Researcher: The site on this DUF3461 family protein mixes greasy side chains, exposed backbone and charges of both signs. How can a nanobody satisfy them together?

The target sequence is MYETLNELGVSDLDQIERYTLRQEGDEDILKIYFKRKKGELFPHSMKFRHGRSKKMVQVDSGTHKYKEVSEISPTMLKLTQELDQLVHHEENVADFKKRILSDIDHLEKVMKRKLDQLRNDIETLE

The starting nanobody is QVQLVESGGGLVQPRGSLRLSCAASGFAVSLFDMSWYRQAPGKEREMVSTIRSGDDKINYSDSVKGRFTISRDNAKNTVYLHMNSLKPEDTAVYYCNADNGYINPWGQGTQVTVSS

Computed backbone of the complex, before any changes:
């Protein structure tokens, strides 16, 4: 079922939490985030950079000038199709905001725990 | 189960040629940064060549530039290192490496010996 994800060496599909896909120049950047383990500040992620398919479209027949046009690769498209069956793609601002706020809340909890530990350590000094 | 298996090493005369193969299983070589490293006796392991996933950008160490060529065959799920104009200082165990930021498997290596 998840042939392309298996080709990435991903064996624990249930550990995938979400993914993002964006274009940077002539490449697409796929980032896959895994579920946080207890005590971690940030989720583990992997990053795949993949070149876009390129073709040259002639814009001036008299001078042989060309414009480069790019599109997502078939491999990257298959990856996103497989990932969409497992997780939600962050497609709107509200979902993005919720994720960021959740990460802030988690960081605050971890930081508070560390600060309390340090305060307790001070109180046990002579 | 991910695995890399190198082959094609052996004894070769100076100025000779060899082709190393790195066969991958459990993942697709096209989706990984693939690299060749080598380690001579008593020396630290050093990068020889890399081919980046996605855009296939290739880099070579200065010591092999112009003599070695890395290539990737997605249909055979194999990476090659064509070594030409071999020198005694190229004698080493050659290792294949894959990296995608999630897993970083290594092969067990193949010996290349260039006679003096």
């Amino acid at each position: 079922m998840y042939e392309t994800l298996n080709e990435l060496g991903v064996s624990d599909l249930d550990q995938i939490e979400r993914y993002t896909l964006r274009q940077e120049g002539d490449e697409d950047i796929l980032k896959i985030y895994f579920k946080r383990k207890k005590g971690e500040l940030f989720p583990h992620s992997m990053k795949f950079r993949h070149g876009r398919s390129k073709k040259m479209v002639q814009v001036d027949s008299g001078t042989h000038k060309y414009k480069e046009v790019s599109e997502i690769s078939p491999t990257m498209l298959k990856l996103t199709q497989e990932l969409d069956q497992l997780v939600h793609h962050e497609e709107n601002v509200a979902d993005f905001k919720k994720r960021i706020l959740s990460d802030i809340d988690h960081l605050e909890k971890v930081m508070k725990r560390k600060l309390d530990q340090l305060r307790n350590d001070i109180e046990t000094l002579e | 189960q991910v695995q890399l298996v190198e082959s094609g090493g052996g004894l070769v005369q100076p100025r000779g040629s060899l082709r190393l193969s790195c066969a991958a299983s459990g993942f697709a070589v096209s989706l990984f940064d693939m690299s060749w490293y080598r380690q001579a006796p008593g020396k630290e392991r050093e990068m020889v060549s890399t081919i980046r996933s996605g855009d296939d950008k290739i880099n070579y160490s200065d010591s092999v530039k112009g003599r070695f060529t890395i290539s990737r065959d997605n249909a055979k799920n194999t990476v090659y290192l064509h070594m030409n104009s071999l020198k005694p200082e190229d004698t080493a165990v050659y290792y294949c490496n894959a990296d995608n930021g999630y897993i970083n498997p290594w092969g067990q290596g193949t010996q290349v010996t260039v006679s003096s």

Modeller: It has to cover nonpolar surface while giving buried polar groups a partner. All structures and binding effects here are model predictions, and experiments might disagree. Numbering is sequential along each chain, with no antibody scheme, and each variant is compared with the reference, the best design so far.

Researcher: In CDR1, the binder's F32 rests on the target's L8. What does F32->I do?

Modeller: It is predicted to improve binding, and becomes the reference. I32 still rests on L8, perhaps fitting better than the ring. In CDR3, Y102 leaves target H44 but gains G9 and a hydrogen bond to the D12 backbone, while binder I103 also reaches G9.

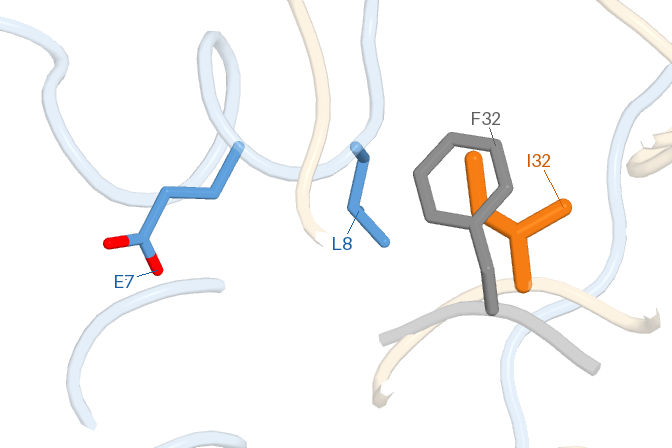
F32->I beside target E7 and L8, with the old side chain gray, the new one orange and target residues blue. Dashes in these pictures mark polar contacts in a single prediction; the text counts only contacts that most of the models share.

Researcher: Besides that bond, Y102 lies against target G9, V10, F34 and M46. How about Y102->N?

Modeller: The prediction is impaired binding, so the tyrosine stays. N102 hydrogen-bonds to the target's S45 backbone, but the pose shifts and binder N100 loses its bond to the L8 backbone. In this setting, a small amide probably cannot make up for the ring's packing.

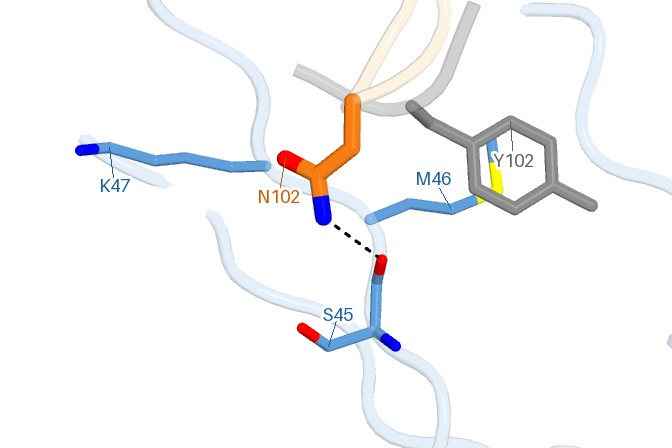
Y102->N near target S45, M46 and K47, with the old binder laid onto the new pose.

Researcher: CDR1's L31 touches target E7, L8 and F48, and I32 touches L8. What comes of L31->F/I32->F?

Modeller: The pair is predicted to impair binding severely, leaving no reliable docked structure. Since the starting design docks with F32, the ring at 31 is the likely trouble, perhaps through crowding.

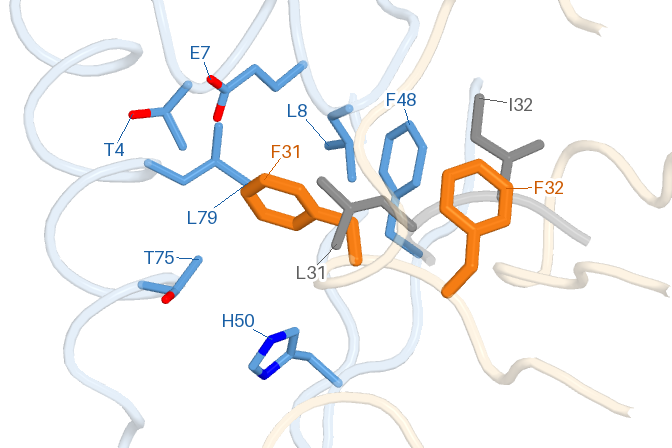
L31->F/I32->F among target residues including E7, L8 and F48.

Researcher: And L31->I, against those same target residues?

Modeller: Predicted binding is again greatly impaired, with no dependable pose. Isoleucine matches leucine in size but branches nearer the backbone, so this spot seems to demand a particular shape as well as greasiness.

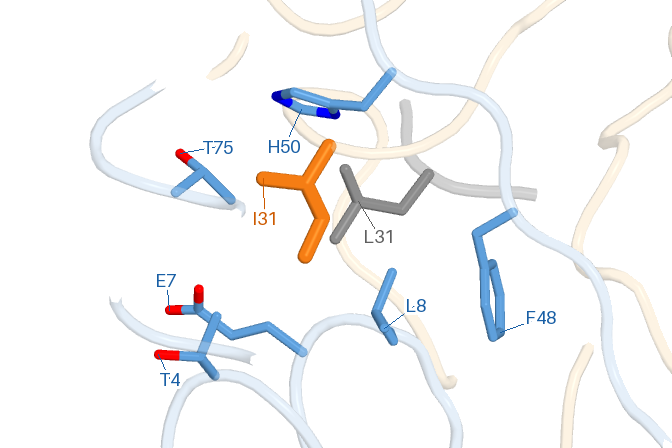
L31->I near target E7, L8, F48 and H50.

Researcher: In CDR3, N100 bonds to the target's L8 backbone, touches M46 and pairs backbone to backbone with K47. What about N100->I?

Modeller: That is predicted to impair binding sharply, and no convincing complex forms. Isoleucine's side chain cannot hydrogen-bond, which may matter so close to the target's exposed backbone.

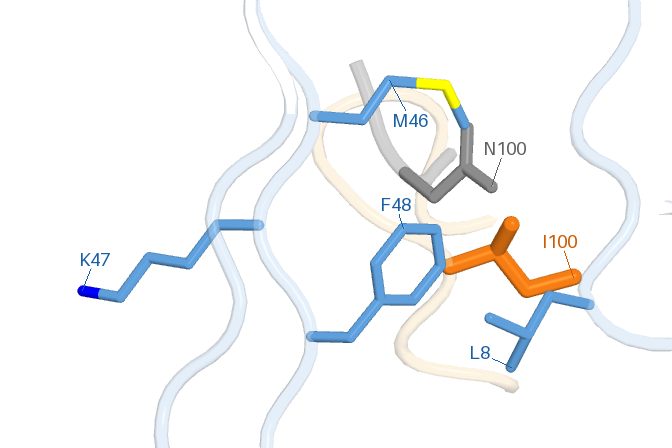
N100->I beside target L8, M46, K47 and F48.

Researcher: F27 in CDR1 only grazes target N6, E7, L8 and G9. How does F27->V fare?

Modeller: The model predicts heavily impaired binding and cannot place the binder with confidence. Such faint contacts don't explain that. The ring may support CDR1 from within.

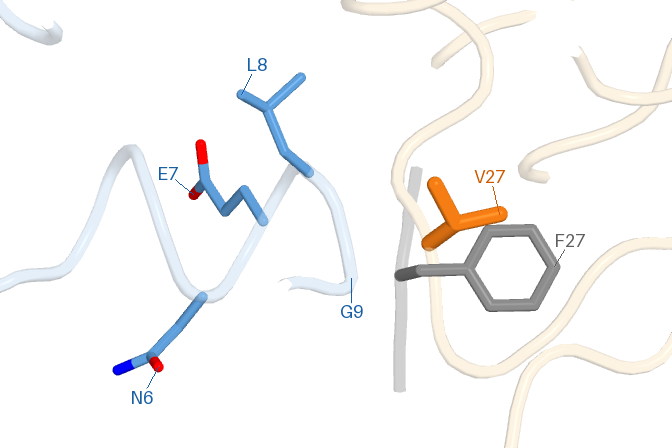
F27->V near target N6, E7, L8 and G9.

Researcher: What of F27->Y, at the same lightly touching position?

Modeller: It too is predicted to impair binding severely, without a trustworthy pose. If F27 is tucked into the binder, even an added hydroxyl might be hard to accommodate.

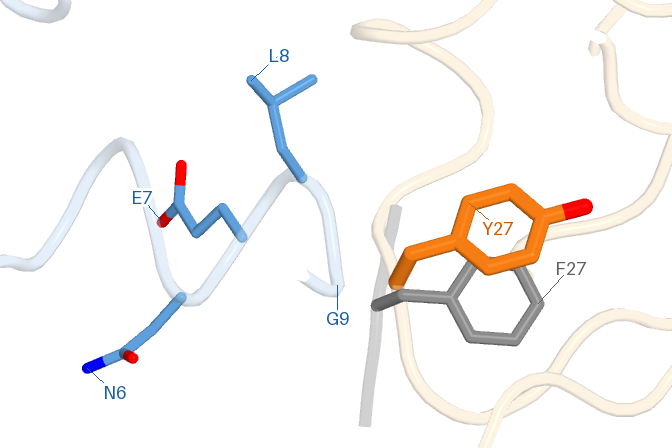
F27->Y near target N6, E7, L8 and G9.

Researcher: The binder's D33, in CDR1, has no consistent contact with the target. What happens with D33->T?

Modeller: Predicted binding is essentially unchanged, and the reference stands. T33 brushes target R49 and the pose moves. Binder R52 gains a salt bridge with target D26, while L31 leaves F48 and N100 loses its bond to L8. Gains and losses may cancel.

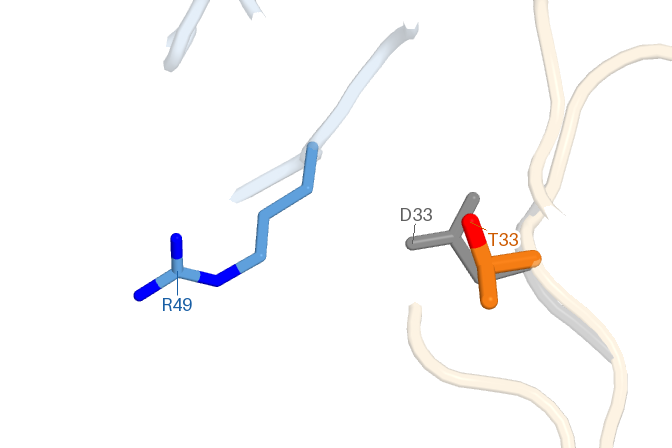
D33->T near target R49, with the old binder laid onto the new pose.

Researcher: D55 in CDR2 sits near the target's like-charged E27, and G101 in CDR3 skims target H44, S45 and M46. What does D55->Y/G101->F give?

Modeller: A large predicted impairment of binding, with no credible pose. A ring replacing glycine could crowd the target's strand, but neither mutation appears alone, so the cause is unresolved.

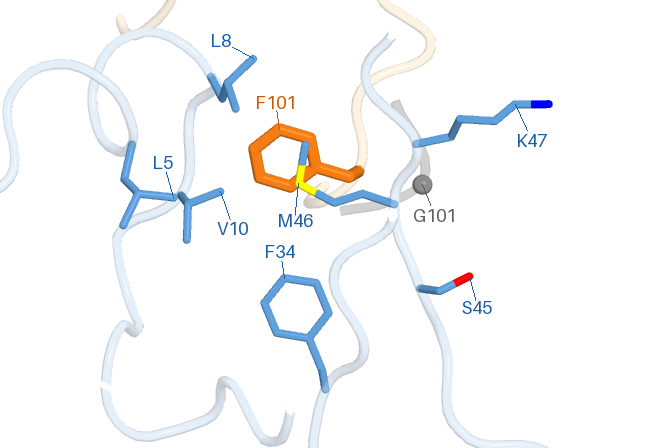
G101->F near target residues including S45, M46 and K47, with the variant laid onto the earlier design's pose.

Researcher: CDR2's R52 lies against the target's R49, positive beside positive, and CDR3's I103 touches target G9. How about R52->W/I103->H?

Modeller: Together they are predicted to impair binding drastically, and the docking becomes uncertain. Tryptophan removes a charge that can pair with the target's nearby acids, and histidine makes a nonpolar contact more polar. Either could be responsible.

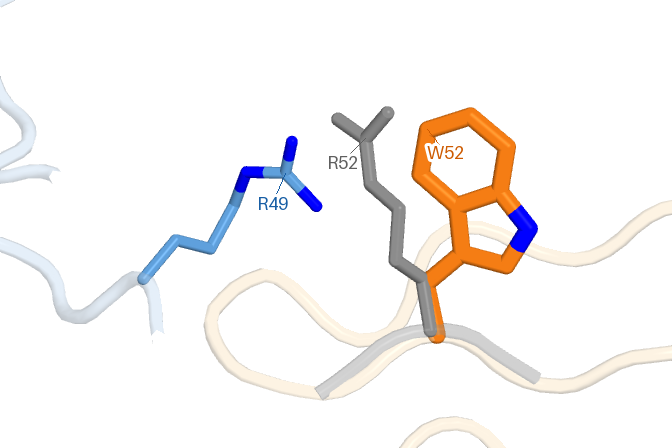
R52->W near target R49, with the variant laid onto the earlier design's pose.

Researcher: S53 in CDR2 makes only glancing contact with target R49. What does S53->P do?

Modeller: This one is predicted to improve binding and is carried forward. P53 sits against target H50 and forms a backbone hydrogen bond with G51, necessarily through proline's carbonyl. As the pose shifts, binder I32 takes over target F48 from L31, which gains T75 and a backbone hydrogen bond to H50. Binder D55 moves away from E27, though N100 loses its bond to L8. Proline may stiffen the loop in a shape that suits the strand.

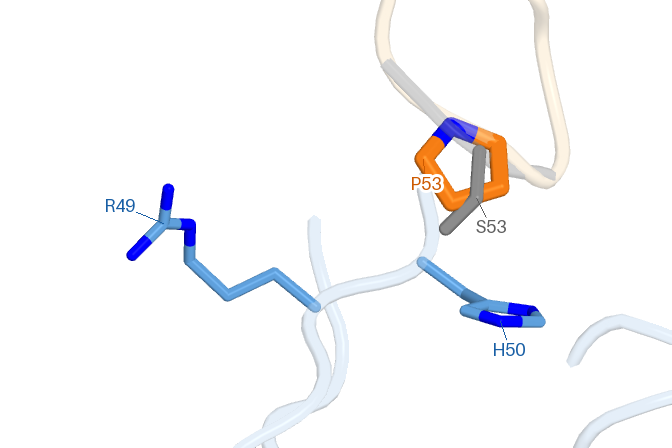
S53->P beside target R49 and H50, with the old binder laid onto the new pose.

Researcher: The binder's N100 now touches target M46 and F48 and pairs with the K47 backbone. What about N100->Y?

Modeller: The prediction shows no real change in binding, so N100 stays. Y100 keeps M46 and F48, touches G9 and hydrogen-bonds to the L8 and G9 backbone. The K47 pairing disappears, which may offset those gains.

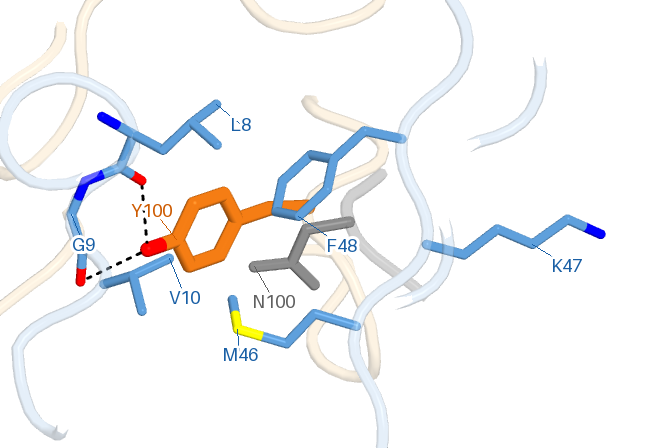
N100->Y among target L8, G9, M46, K47 and F48.

Researcher: With binder P53 on target H50 and G51, and N100 on M46, K47 and F48, what follows from P53->S/N100->F?

Modeller: Binding is predicted to be greatly impaired, with no reliable pose. Restoring serine alone would recreate the previous reference, which docks, so phenylalanine is implicated. Like isoleucine, it has no polar tip for the target's backbone. Tyrosine is modelled only alongside P53, however, so the hydroxyl's role remains an inference.

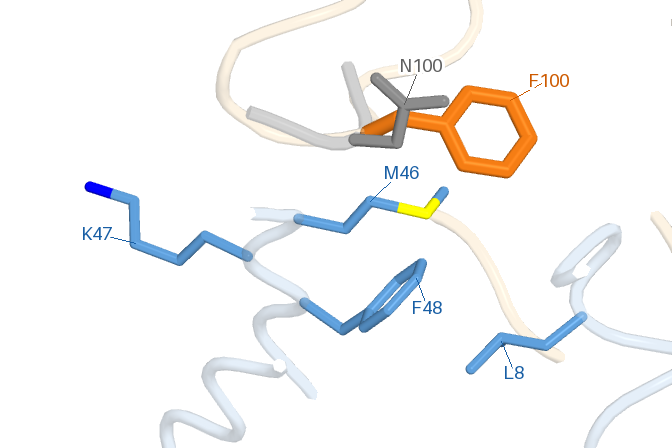
N100->F beside target L8, M46, K47 and F48.

Researcher: A28 in CDR1 touches the target's E7 and shares a backbone hydrogen bond with it. And A28->S?

Modeller: Predicted binding stays about level, and alanine is kept. S28 makes the same contacts, probably because a backbone bond works with either small side chain.

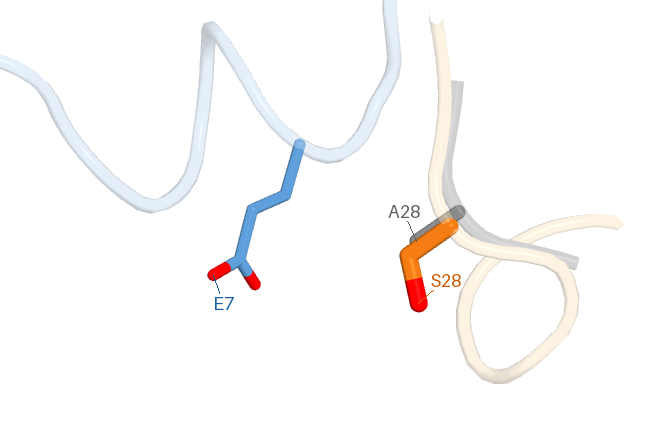
A28->S beside target E7.

Researcher: Binder N100 still meets target M46, K47 and F48, while Y102 now lies on H44 and M46. What does N100->Y/Y102->N do?

Modeller: The combination is predicted to improve binding and becomes the reference. Y100 covers M46 and F48 and bonds to the L8 and G9 backbone, N102 bonds to the S45 backbone, and binder G101 pairs with K47. Binder D33 does approach the like-charged E27. N100->Y alone is neutral and Y102->N is unfavorable in the earlier setting, so context seems to matter. Perhaps with a ring at 100, a smaller residue at 102 lets CDR3 settle along the strand.

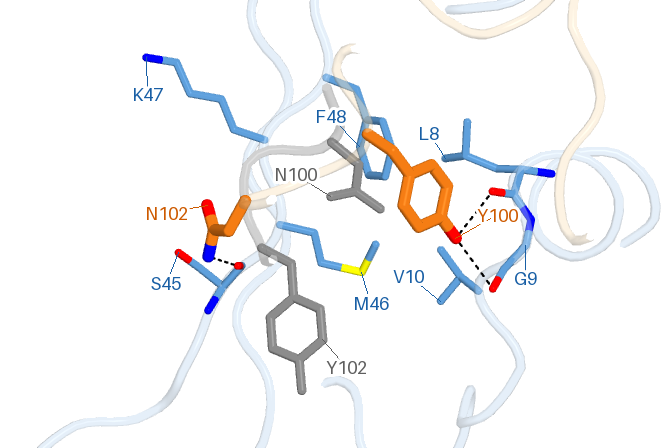
N100->Y/Y102->N near target L8, G9, S45, M46, K47 and F48.

Researcher: Which design comes out best overall?

Modeller: That one, carrying F32->I/S53->P/N100->Y/Y102->N. Its predicted binding is far better than the start's, with moderate confidence in the interface.

Its sequence is QVQLVESGGGLVQPRGSLRLSCAASGFAVSLIDMSWYRQAPGKEREMVSTIRPGDDKINYSDSVKGRFTISRDNAKNTVYLHMNSLKPEDTAVYYCNADYGNINPWGQGTQVTVSS

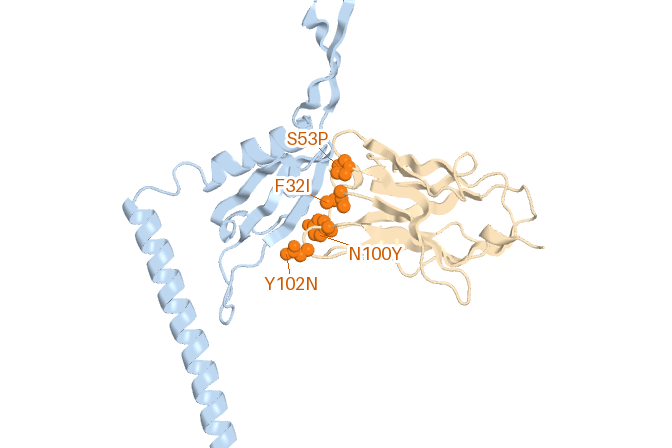
The whole final complex, with the target pale blue, the binder pale orange and side chains that differ from the start as orange spheres.

Researcher: So what does this target want from a binder?

Modeller: The predictions favor nonpolar cover for its L8, M46 and F48, edged with backbone hydrogen bonds. In CDR1, that means leucine at 31, isoleucine at 32, a small residue at 28 against target E7, and phenylalanine kept at 27. In CDR2, proline at 53 suits target H50 and G51, while the positive R52 and K57 meet target D26, with R52 also reaching E27. In CDR3, tyrosine at 100 combines packing with bonds to the target's L8 and G9 backbone, and G101 and N102 follow its strand at K47 and S45.

The predictions argue against isoleucine or phenylalanine at 31, valine or tyrosine at 27, and purely nonpolar side chains at 100. They favor asparagine at 102 only in the company of Y100 and P53, and bulky replacements at 52, 55 and 101 remain suspect, though none is judged alone.